The site on the polymerase nucleotidyl transferase domain-containing protein from Desulfoferula mesophilus posed a mixed chemical problem. Leucines and valines from helices and strands lay among acidic and basic side chains and polar loops, so a binder had to cover greasy surface without stranding charges or backbone hydrogen-bonding groups.

Target sequence: MLESHQVVRASVFGSLARGEESPESDVDLLVDFGPNRKSLFDLQDLQDDLERVLARKVDLVLFNSIKPRLKPKILAEQIPVL

Starting antibody Fv: VH: QVQLVQSGAEVKKPGSSVKVSCKASGGSIRSHHISWVRQAPGQGLEWMGWIIAILRIRNYAQKFQGRVIITADESSNTAYMELNSLKSEDTAVYYCAKDNFDLLLFLMTGEDDDREIWGQGTMVTVSS VL: DIVLTQTPLSLPVSLGDQASISCRSSQSLVDSKGNNQLHWYLQKPGQSPKLLIYKASNRASGVPDRFSGSGSGTDFTLKISRVEAEDLGVYFCSQDYDIEPITFGAGTKLELK

In silico complex, binder last:
């Protein structure tokens, strides 16, 4: 039986959030699984699935794993989608 | 349940452009693939491209690259397909379709929406 | 582009017959998850296409269980166990394994003898 991804919060960041997208822009997506613990393999599976259905590179980042130097910029620019 | 209603039939001259609308009701289409597919008289189906409005991303079939522009207006829950530099071989019925992918449902559950919905089609006739 | 070849192009039947339609892909449609990205549609006269079967073998919501899909890789089959009048029309297979572009078979017309 397939496991659900169980994302509880998601936001777009990067060029899509800034309105600077091009036809080949990556999708930069912040995700939060809440209380649902997920492995790095689970995150990679989600990324692979999204890349197939969106037909472009997807960079998944956990809210808890944003590099400290980037955190103020990313959180200020993010656009919630979930 | 989502329904897709398309704009009416159009007659166009070669070299002109057409913009077909696809208005959704009964639910938001912003997180779905909204695809455009055409069918020439007596012919099969030909995919033109899709858009996901919430991400503002779109893909076009290479055959139509440079001639097609697919857009969406989230506030009116409407997708659009514009085809430029029309030729007689562009005479076809143009369909919009919401496929079974919903980004938000997929993120939450890993499930696809198993309900695919097509608009009624828009006849575009290109003749001199 | 991935080419889908349907056979037959025309399938005359009597009501109550079993019908079988083939779709062959120019390359494997199995993705890394083991899913076959091959779908079946019915287009009735004067109507838009309607999804019948997705991912080779799954019936879409509201589709009667007399419709079944099978196959994997490059060879796929749609079967109708007992043809009813409402089943007449043109059947298309499609693939979204490679979405640049998504492609369709030429269609199989299911019609009365």

Residues were numbered sequentially along each chain, not by an antibody convention. All structures and outcomes were computed, and none was checked by experiment. Each mutant was built on, and compared with, the best design up to that point, called the baseline.

## Mutant 1

Heavy-chain L104→D + light-chain E100→D altered two peripheral residues: the leucine grazed target V81 and L82, and the glutamate grazed target A55. The modelled interaction became far weaker, and no reliable pose emerged. A carboxylate near hydrophobic side chains may have been costly, although neither swap was tested alone.

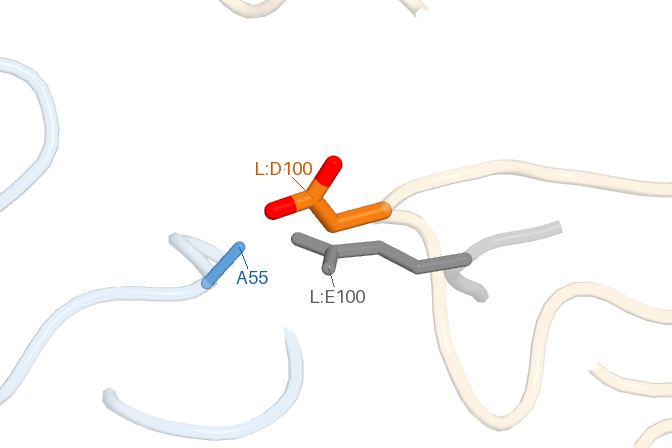
Light-chain E100→D near target A55, with the old side chain gray, the new one orange and target residues blue. These views use one predicted model apiece and draw its polar contacts as dashes; the text counts only contacts that most of the models share.

## Mutant 2

Before heavy-chain I54→Y + L55→E + T109→Y, I54 rested on target V81, L55 on target L54, and T109 brushed target S4 and H5. The combination was predicted to diminish binding sharply. The antibody could not be placed with confidence, perhaps because charge and bulk suited the aliphatic patch under CDR-H2 poorly.

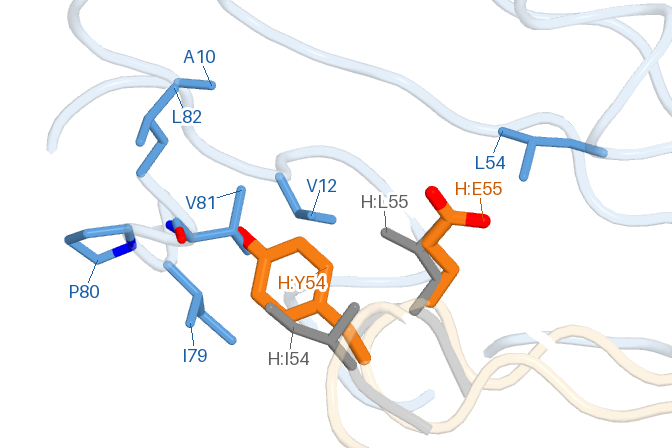
Heavy-chain L55→E + I54→Y, overlaid on the baseline pose, near target V12, L54 and V81.

## Mutant 3

Heavy-chain R58→S + F101→S replaced an arginine whose backbone hydrogen-bonded to target R56 and a ring that lay against target V53. Predicted binding fell steeply, leaving no trustworthy pose. Since serine retains the backbone groups, uncovering V53 seemed the likelier cause.

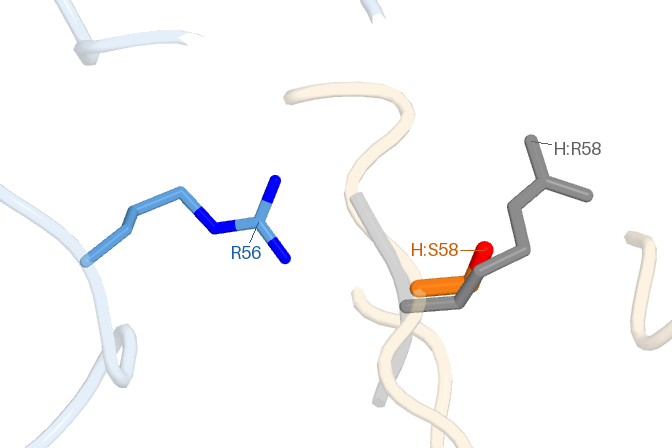
Heavy-chain R58→S beside target R56.

## Mutant 4

In heavy-chain L103→F + L104→G + light-chain I99→F, the first leucine had skimmed target L50, the second target V81 and L82, and the isoleucine had sat against target A55. The modelled interaction got much weaker. Without a dependable pose, crowding by the rings could not be distinguished from loosening of CDR-H3 by glycine.

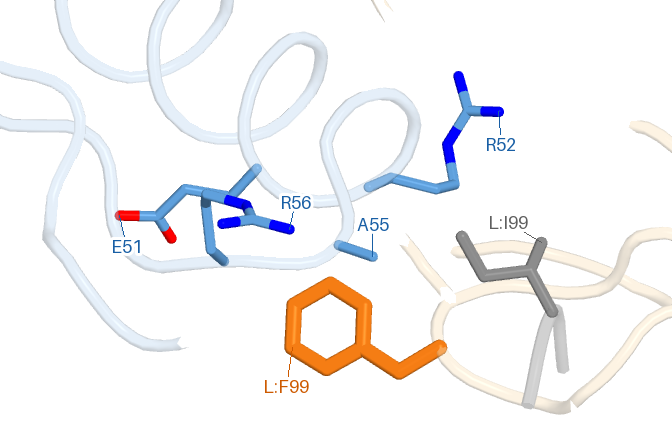
Light-chain I99→F, overlaid on the baseline pose, near target E51, R52, A55 and R56.

## Mutant 5

Heavy-chain L55→F + G110→D changed the leucine contacting target L54 and a glycine lightly touching target S4 and H5. A large loss of binding was predicted, and the complex had no well-defined geometry. Heavy-chain position 55 may have lacked room for a ring, though the added charge could also have contributed.

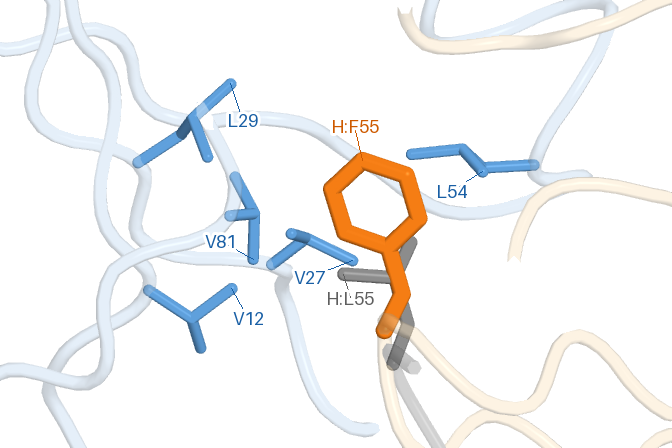
Heavy-chain L55→F among target V12, V27, L29, L54 and V81.

## Mutant 6

Heavy-chain F106→L + D112→E + light-chain I99→R involved both CDR3 loops. F106 had lain against target H5, D49 and L50, D112 had no lasting partner, and I99 had met target A55. The swaps were predicted to boost binding greatly, and all three entered the baseline.

L106 kept the ring's partners, E112 stayed free, and R99 settled against target V53. The backbone of heavy-chain M108 gained a hydrogen bond to target S4, while heavy-chain L107 lost contact with target L46. A better-fitting leucine or packing by arginine's long stem could have explained the gain.

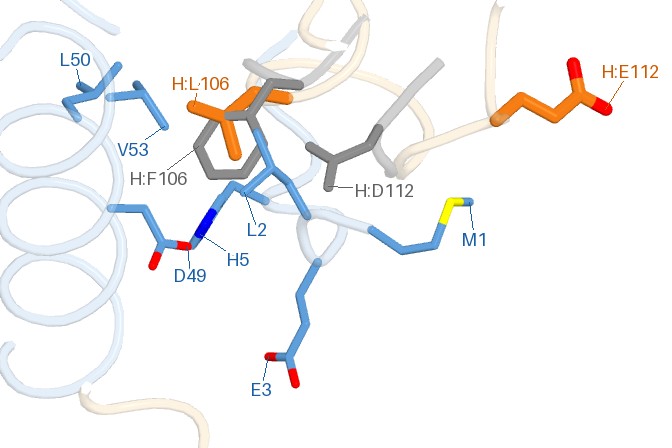
Heavy-chain F106→L + D112→E, shown with target H5, D49 and L50.

## Mutant 7

Heavy-chain I57→V + N59→H + light-chain K33→F changed three kinds of contact. I57 had nestled against target L16, L54 and R56, N59 had hydrogen-bonded to that arginine, and K33 had formed a salt bridge with target D49. The modelled interaction weakened drastically. No credible pose remained; losing the charge pair and trimming the isoleucine were both plausible causes.

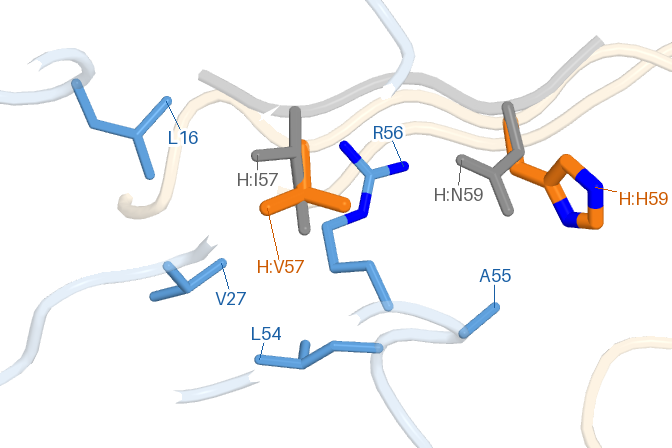
Heavy-chain I57→V + N59→H, overlaid on the baseline pose, near target L16, L54 and R56.

## Mutant 8

Heavy-chain G110→Y + light-chain R99→K replaced a glycine grazing target L2, E3 and S4 and the arginine on target V53. Predicted binding was essentially unchanged, so the baseline stood. Y110 leaned on target L2 and K99 on target A55, but heavy-chain N59 lost its bond to target R56, and heavy-chain L106 left target L50. Gains and losses apparently cancelled.

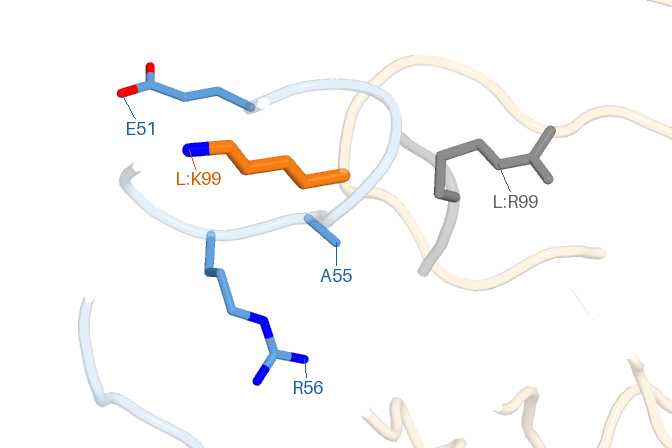
Light-chain R99→K near target E51, A55 and R56, with the baseline overlaid on the new pose.

## Mutant 9

With heavy-chain F101→T + light-chain D98→Y, the outgoing phenylalanine had covered target V53 and the aspartate had just reached target A55. The pair was predicted to diminish binding severely and gave no reliable pose. As in mutant 3, a small polar residue seemed a poor substitute for F101, although a second swap accompanied it each time.

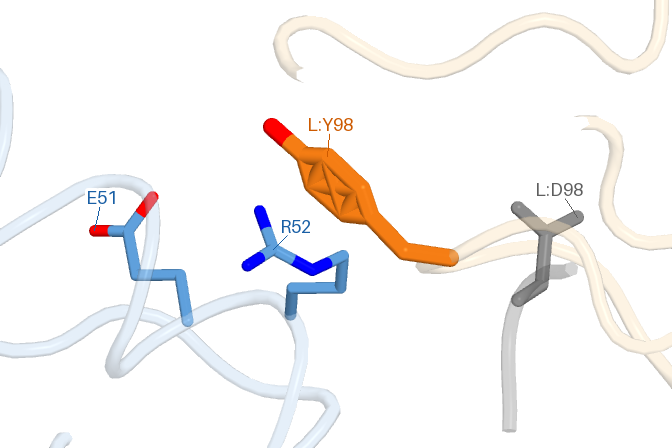
Light-chain D98→Y near target E51 and R52.

## Mutant 10

Heavy-chain I52→K + L106→I + D113→E altered a marginal contact with target L54, the leucine against target H5, D49 and L50, and an aspartate without a steady partner. The modelled interaction became far weaker, with the docking geometry uncertain. Lysine beside a hydrophobic residue, or branching close to the backbone at position 106, may have been responsible.

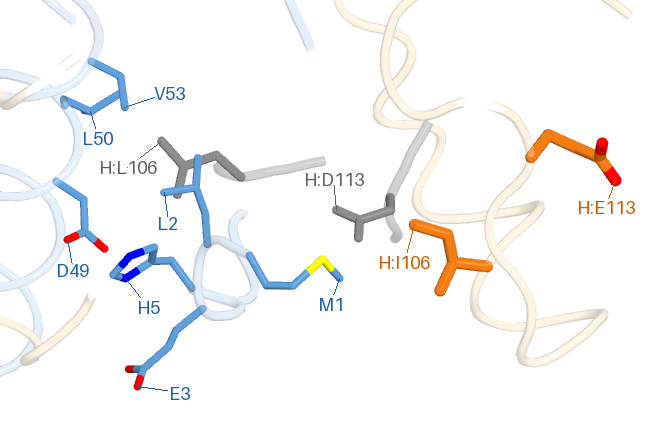
Heavy-chain L106→I + D113→E, overlaid on the baseline pose, with target H5, D49 and L50.

## Mutant 11

Before heavy-chain I52→F + R56→T + L107→S, I52 brushed target L54, and the arginine brushed target L16, E21 and I79. L107 paired its backbone with target Q6 and V7 and pressed against target V7, L50 and L82. Predicted binding dropped sharply.

F52 packed against target L54 and T56 remained peripheral, but S107 held no steady contact. The pose shifted, with heavy-chain residues 101–103 engaging target M1 and L2 while heavy-chain M108 lost its backbone bonds. The leucine had probably helped hold CDR-H3 in register.

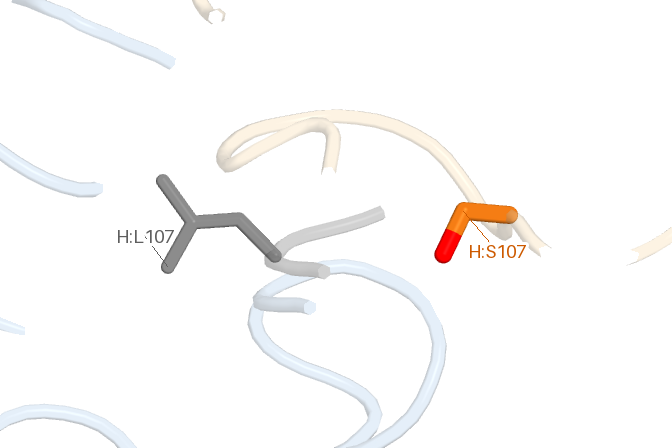
Heavy-chain L107→S, with the baseline overlaid on the new pose and no target residue near enough to draw.

## Mutant 12

Heavy-chain T109→G + light-chain E100→L replaced a threonine that grazed target S4 and a glutamate with no persistent contact. The modelled interaction got stronger, and both swaps were carried forward.

The G109 backbone hydrogen-bonded to target S4, and L100 lightly touched target A55. Heavy-chain L106 gained a backbone bond with target H5, while heavy-chain M108 lost its own with target Q6. Glycine's conformational freedom may have let the loop follow the target's N-terminal segment more closely.

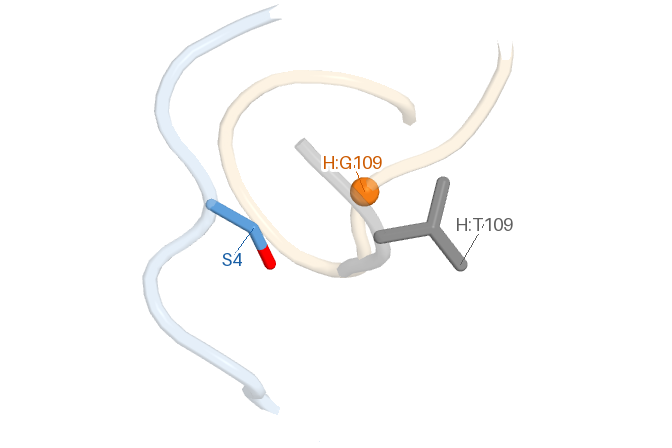
Heavy-chain T109→G beside target S4.

## Mutant 13

Heavy-chain L106→N + light-chain K33→E changed the leucine lying on target H5, D49 and L50 and the lysine bridging target D45 and D49. The swaps were predicted to diminish binding greatly. N106 kept the backbone bond to target H5 but lost the packing. E33 paired with target R52 yet sat close to the like-charged D49. Repulsion and lost nonpolar contact probably outweighed both that pairing and new packing of heavy-chain L55 on target V81.

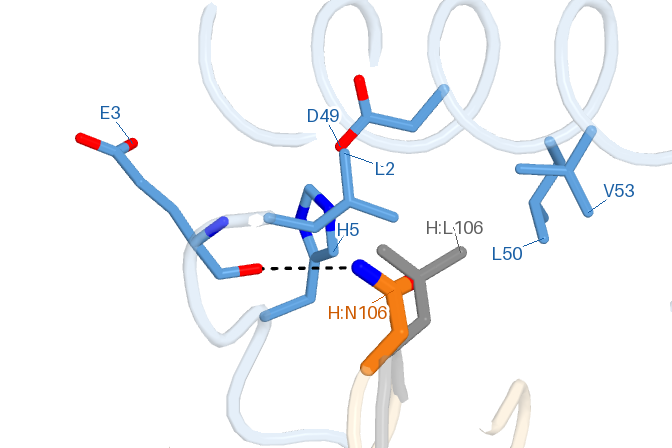
Heavy-chain L106→N among target H5, D49 and L50.

## Mutant 14

In heavy-chain I54→F + R58→N + G110→M, I54 had contacted target V81, R58 had made a salt bridge to target E21 and a backbone bond to target R56, and G110 had been unengaged. The modelled interaction got weaker. F54 still met V81, N58 kept the backbone bond, and M110 found no partner, leaving the missing salt bridge as the most evident explanation.

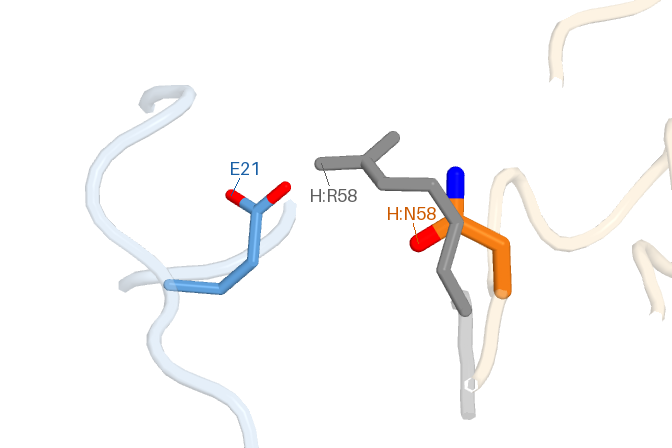
Heavy-chain R58→N near target E21.

## Mutant 15

Heavy-chain L106→F + G110→D + E112→K restored the original ring where leucine touched target H5, D49 and L50; G110 had no stable partner, and E112 skimmed target M1. Predicted binding declined. F106 retained the packing, but its backbone bond to target H5 was absent, as was that from heavy-chain G109 to target S4. Neither D110 nor K112 engaged the target. The larger ring may have eased the two backbones apart.

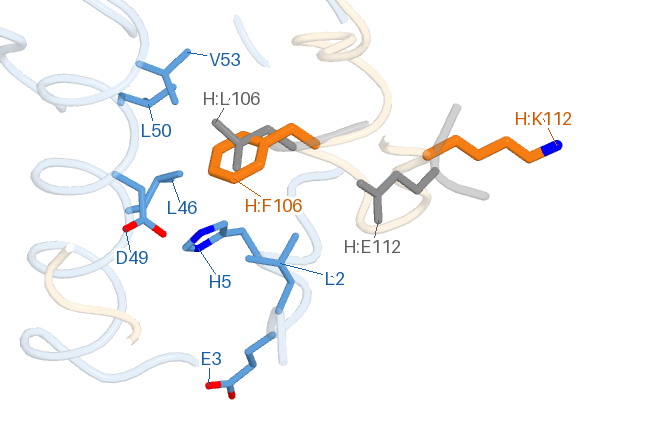
Heavy-chain L106→F + E112→K, shown with target H5, D49 and L50.

## Mutant 16

Of the residues changed by heavy-chain L55→V + L105→V + light-chain Y97→I, only L55 had a steady contact, with target L54. The set was predicted to boost binding and became the baseline.

V55 rested on target V12, V105 grazed target S4, and I97 remained unengaged. Heavy-chain I57 and L106 lost packing with target L54 and L50, respectively. A compact valine may have suited the hydrophobic patch, but the contacts did not clearly explain the gain.

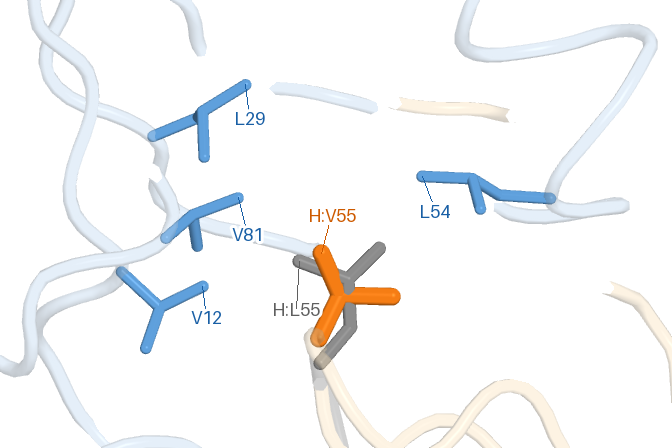
Heavy-chain L55→V among target V12, L29, L54 and V81.

## Mutant 17

Heavy-chain I54→L + light-chain D98→N exchanged the isoleucine on target V81 and an aspartate at the edge of target A55. The modelled interaction held about level, and the baseline was retained. Both new residues kept those contacts, and heavy-chain V55 additionally reached target L54. Similarly sized side chains appeared interchangeable here.

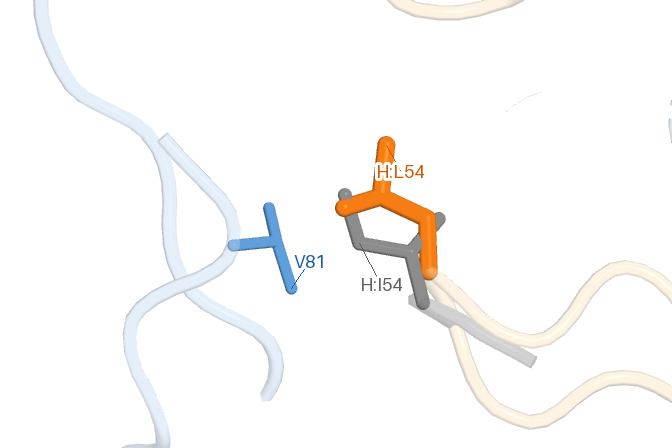
Heavy-chain I54→L beside target V81.

## Mutant 18

Before heavy-chain L104→V + L107→R + light-chain S32→Y, L104 brushed target V81 and L82, and S32 brushed target R52. L107 lay on target V7 and bonded to the backbone of target Q6 and V7. Weaker binding was predicted.

V104 bonded to the backbone of target E3 and met target L82, while Y32 covered target D48, D49 and R52 and hydrogen-bonded to D49. However, R107 had no steady partner, heavy-chain L106 left target L2 and H5, and heavy-chain F101 and D102 engaged target M1. The added contacts seemingly could not replace the leucine anchor.

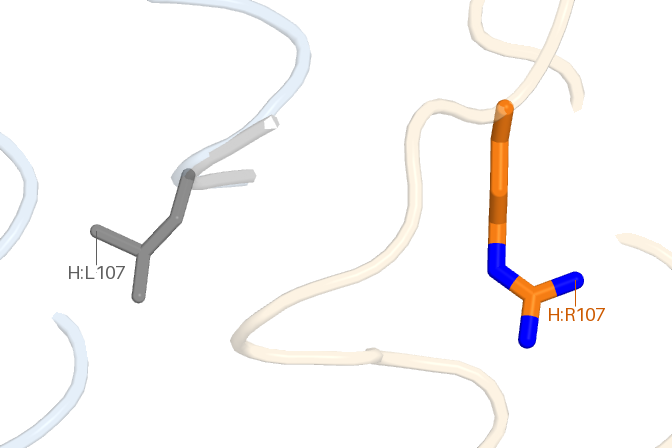
Heavy-chain L107→R, with the baseline overlaid on the new pose and no target residue within drawing range.

## The resulting design

Mutant 16 was the best overall, with far stronger predicted binding than the start. It carried heavy-chain L55→V + L105→V + F106→L + T109→G + D112→E and light-chain Y97→I + I99→R + E100→L.

Final sequence: VH: QVQLVQSGAEVKKPGSSVKVSCKASGGSIRSHHISWVRQAPGQGLEWMGWIIAIVRIRNYAQKFQGRVIITADESSNTAYMELNSLKSEDTAVYYCAKDNFDLLVLLMGGEEDDREIWGQGTMVTVSS VL: DIVLTQTPLSLPVSLGDQASISCRSSQSLVDSKGNNQLHWYLQKPGQSPKLLIYKASNRASGVPDRFSGSGSGTDFTLKISRVEAEDLGVYFCSQDIDRLPITFGAGTKLELK

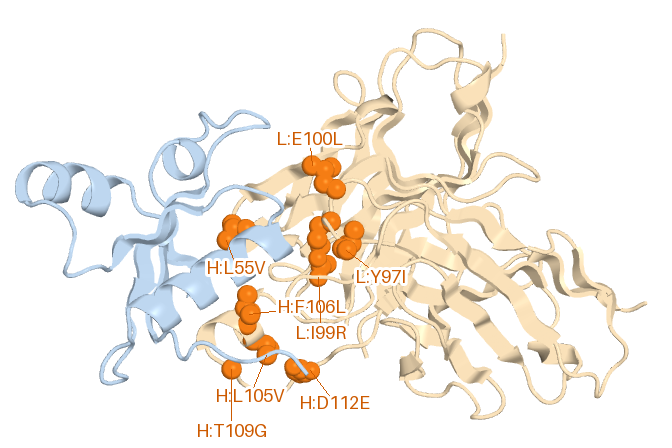
The final complex, with the target pale blue, the binder pale orange and side chains differing from the start as orange spheres.

Because swaps always came in groups, preferences at single positions remained inferences. The predictions favored a CDR-H3 that hydrogen-bonded through its backbone along target S4 to V7, with leucines at heavy-chain 106 and 107 and glycine at 109. Heavy-chain F101 covered target L2 and V53, and heavy-chain M108 met target L82. In CDR-H2, they favored modest aliphatic residues at 52, 54, 55 and 57, facing target L54, V81, V12 and L16, respectively.

Around this core, the favored design paired heavy-chain R58 with target E21 and light-chain K33 with target D49, laid light-chain R99 against target V53, and kept hydrogen bonds from heavy-chain H33 and N59. The predictions argued against polar replacements at heavy-chain 101, 106 or 107, charge or aromatic bulk in the aliphatic CDR-H2 cluster, and removing or reversing the positive charges that faced the target's acids.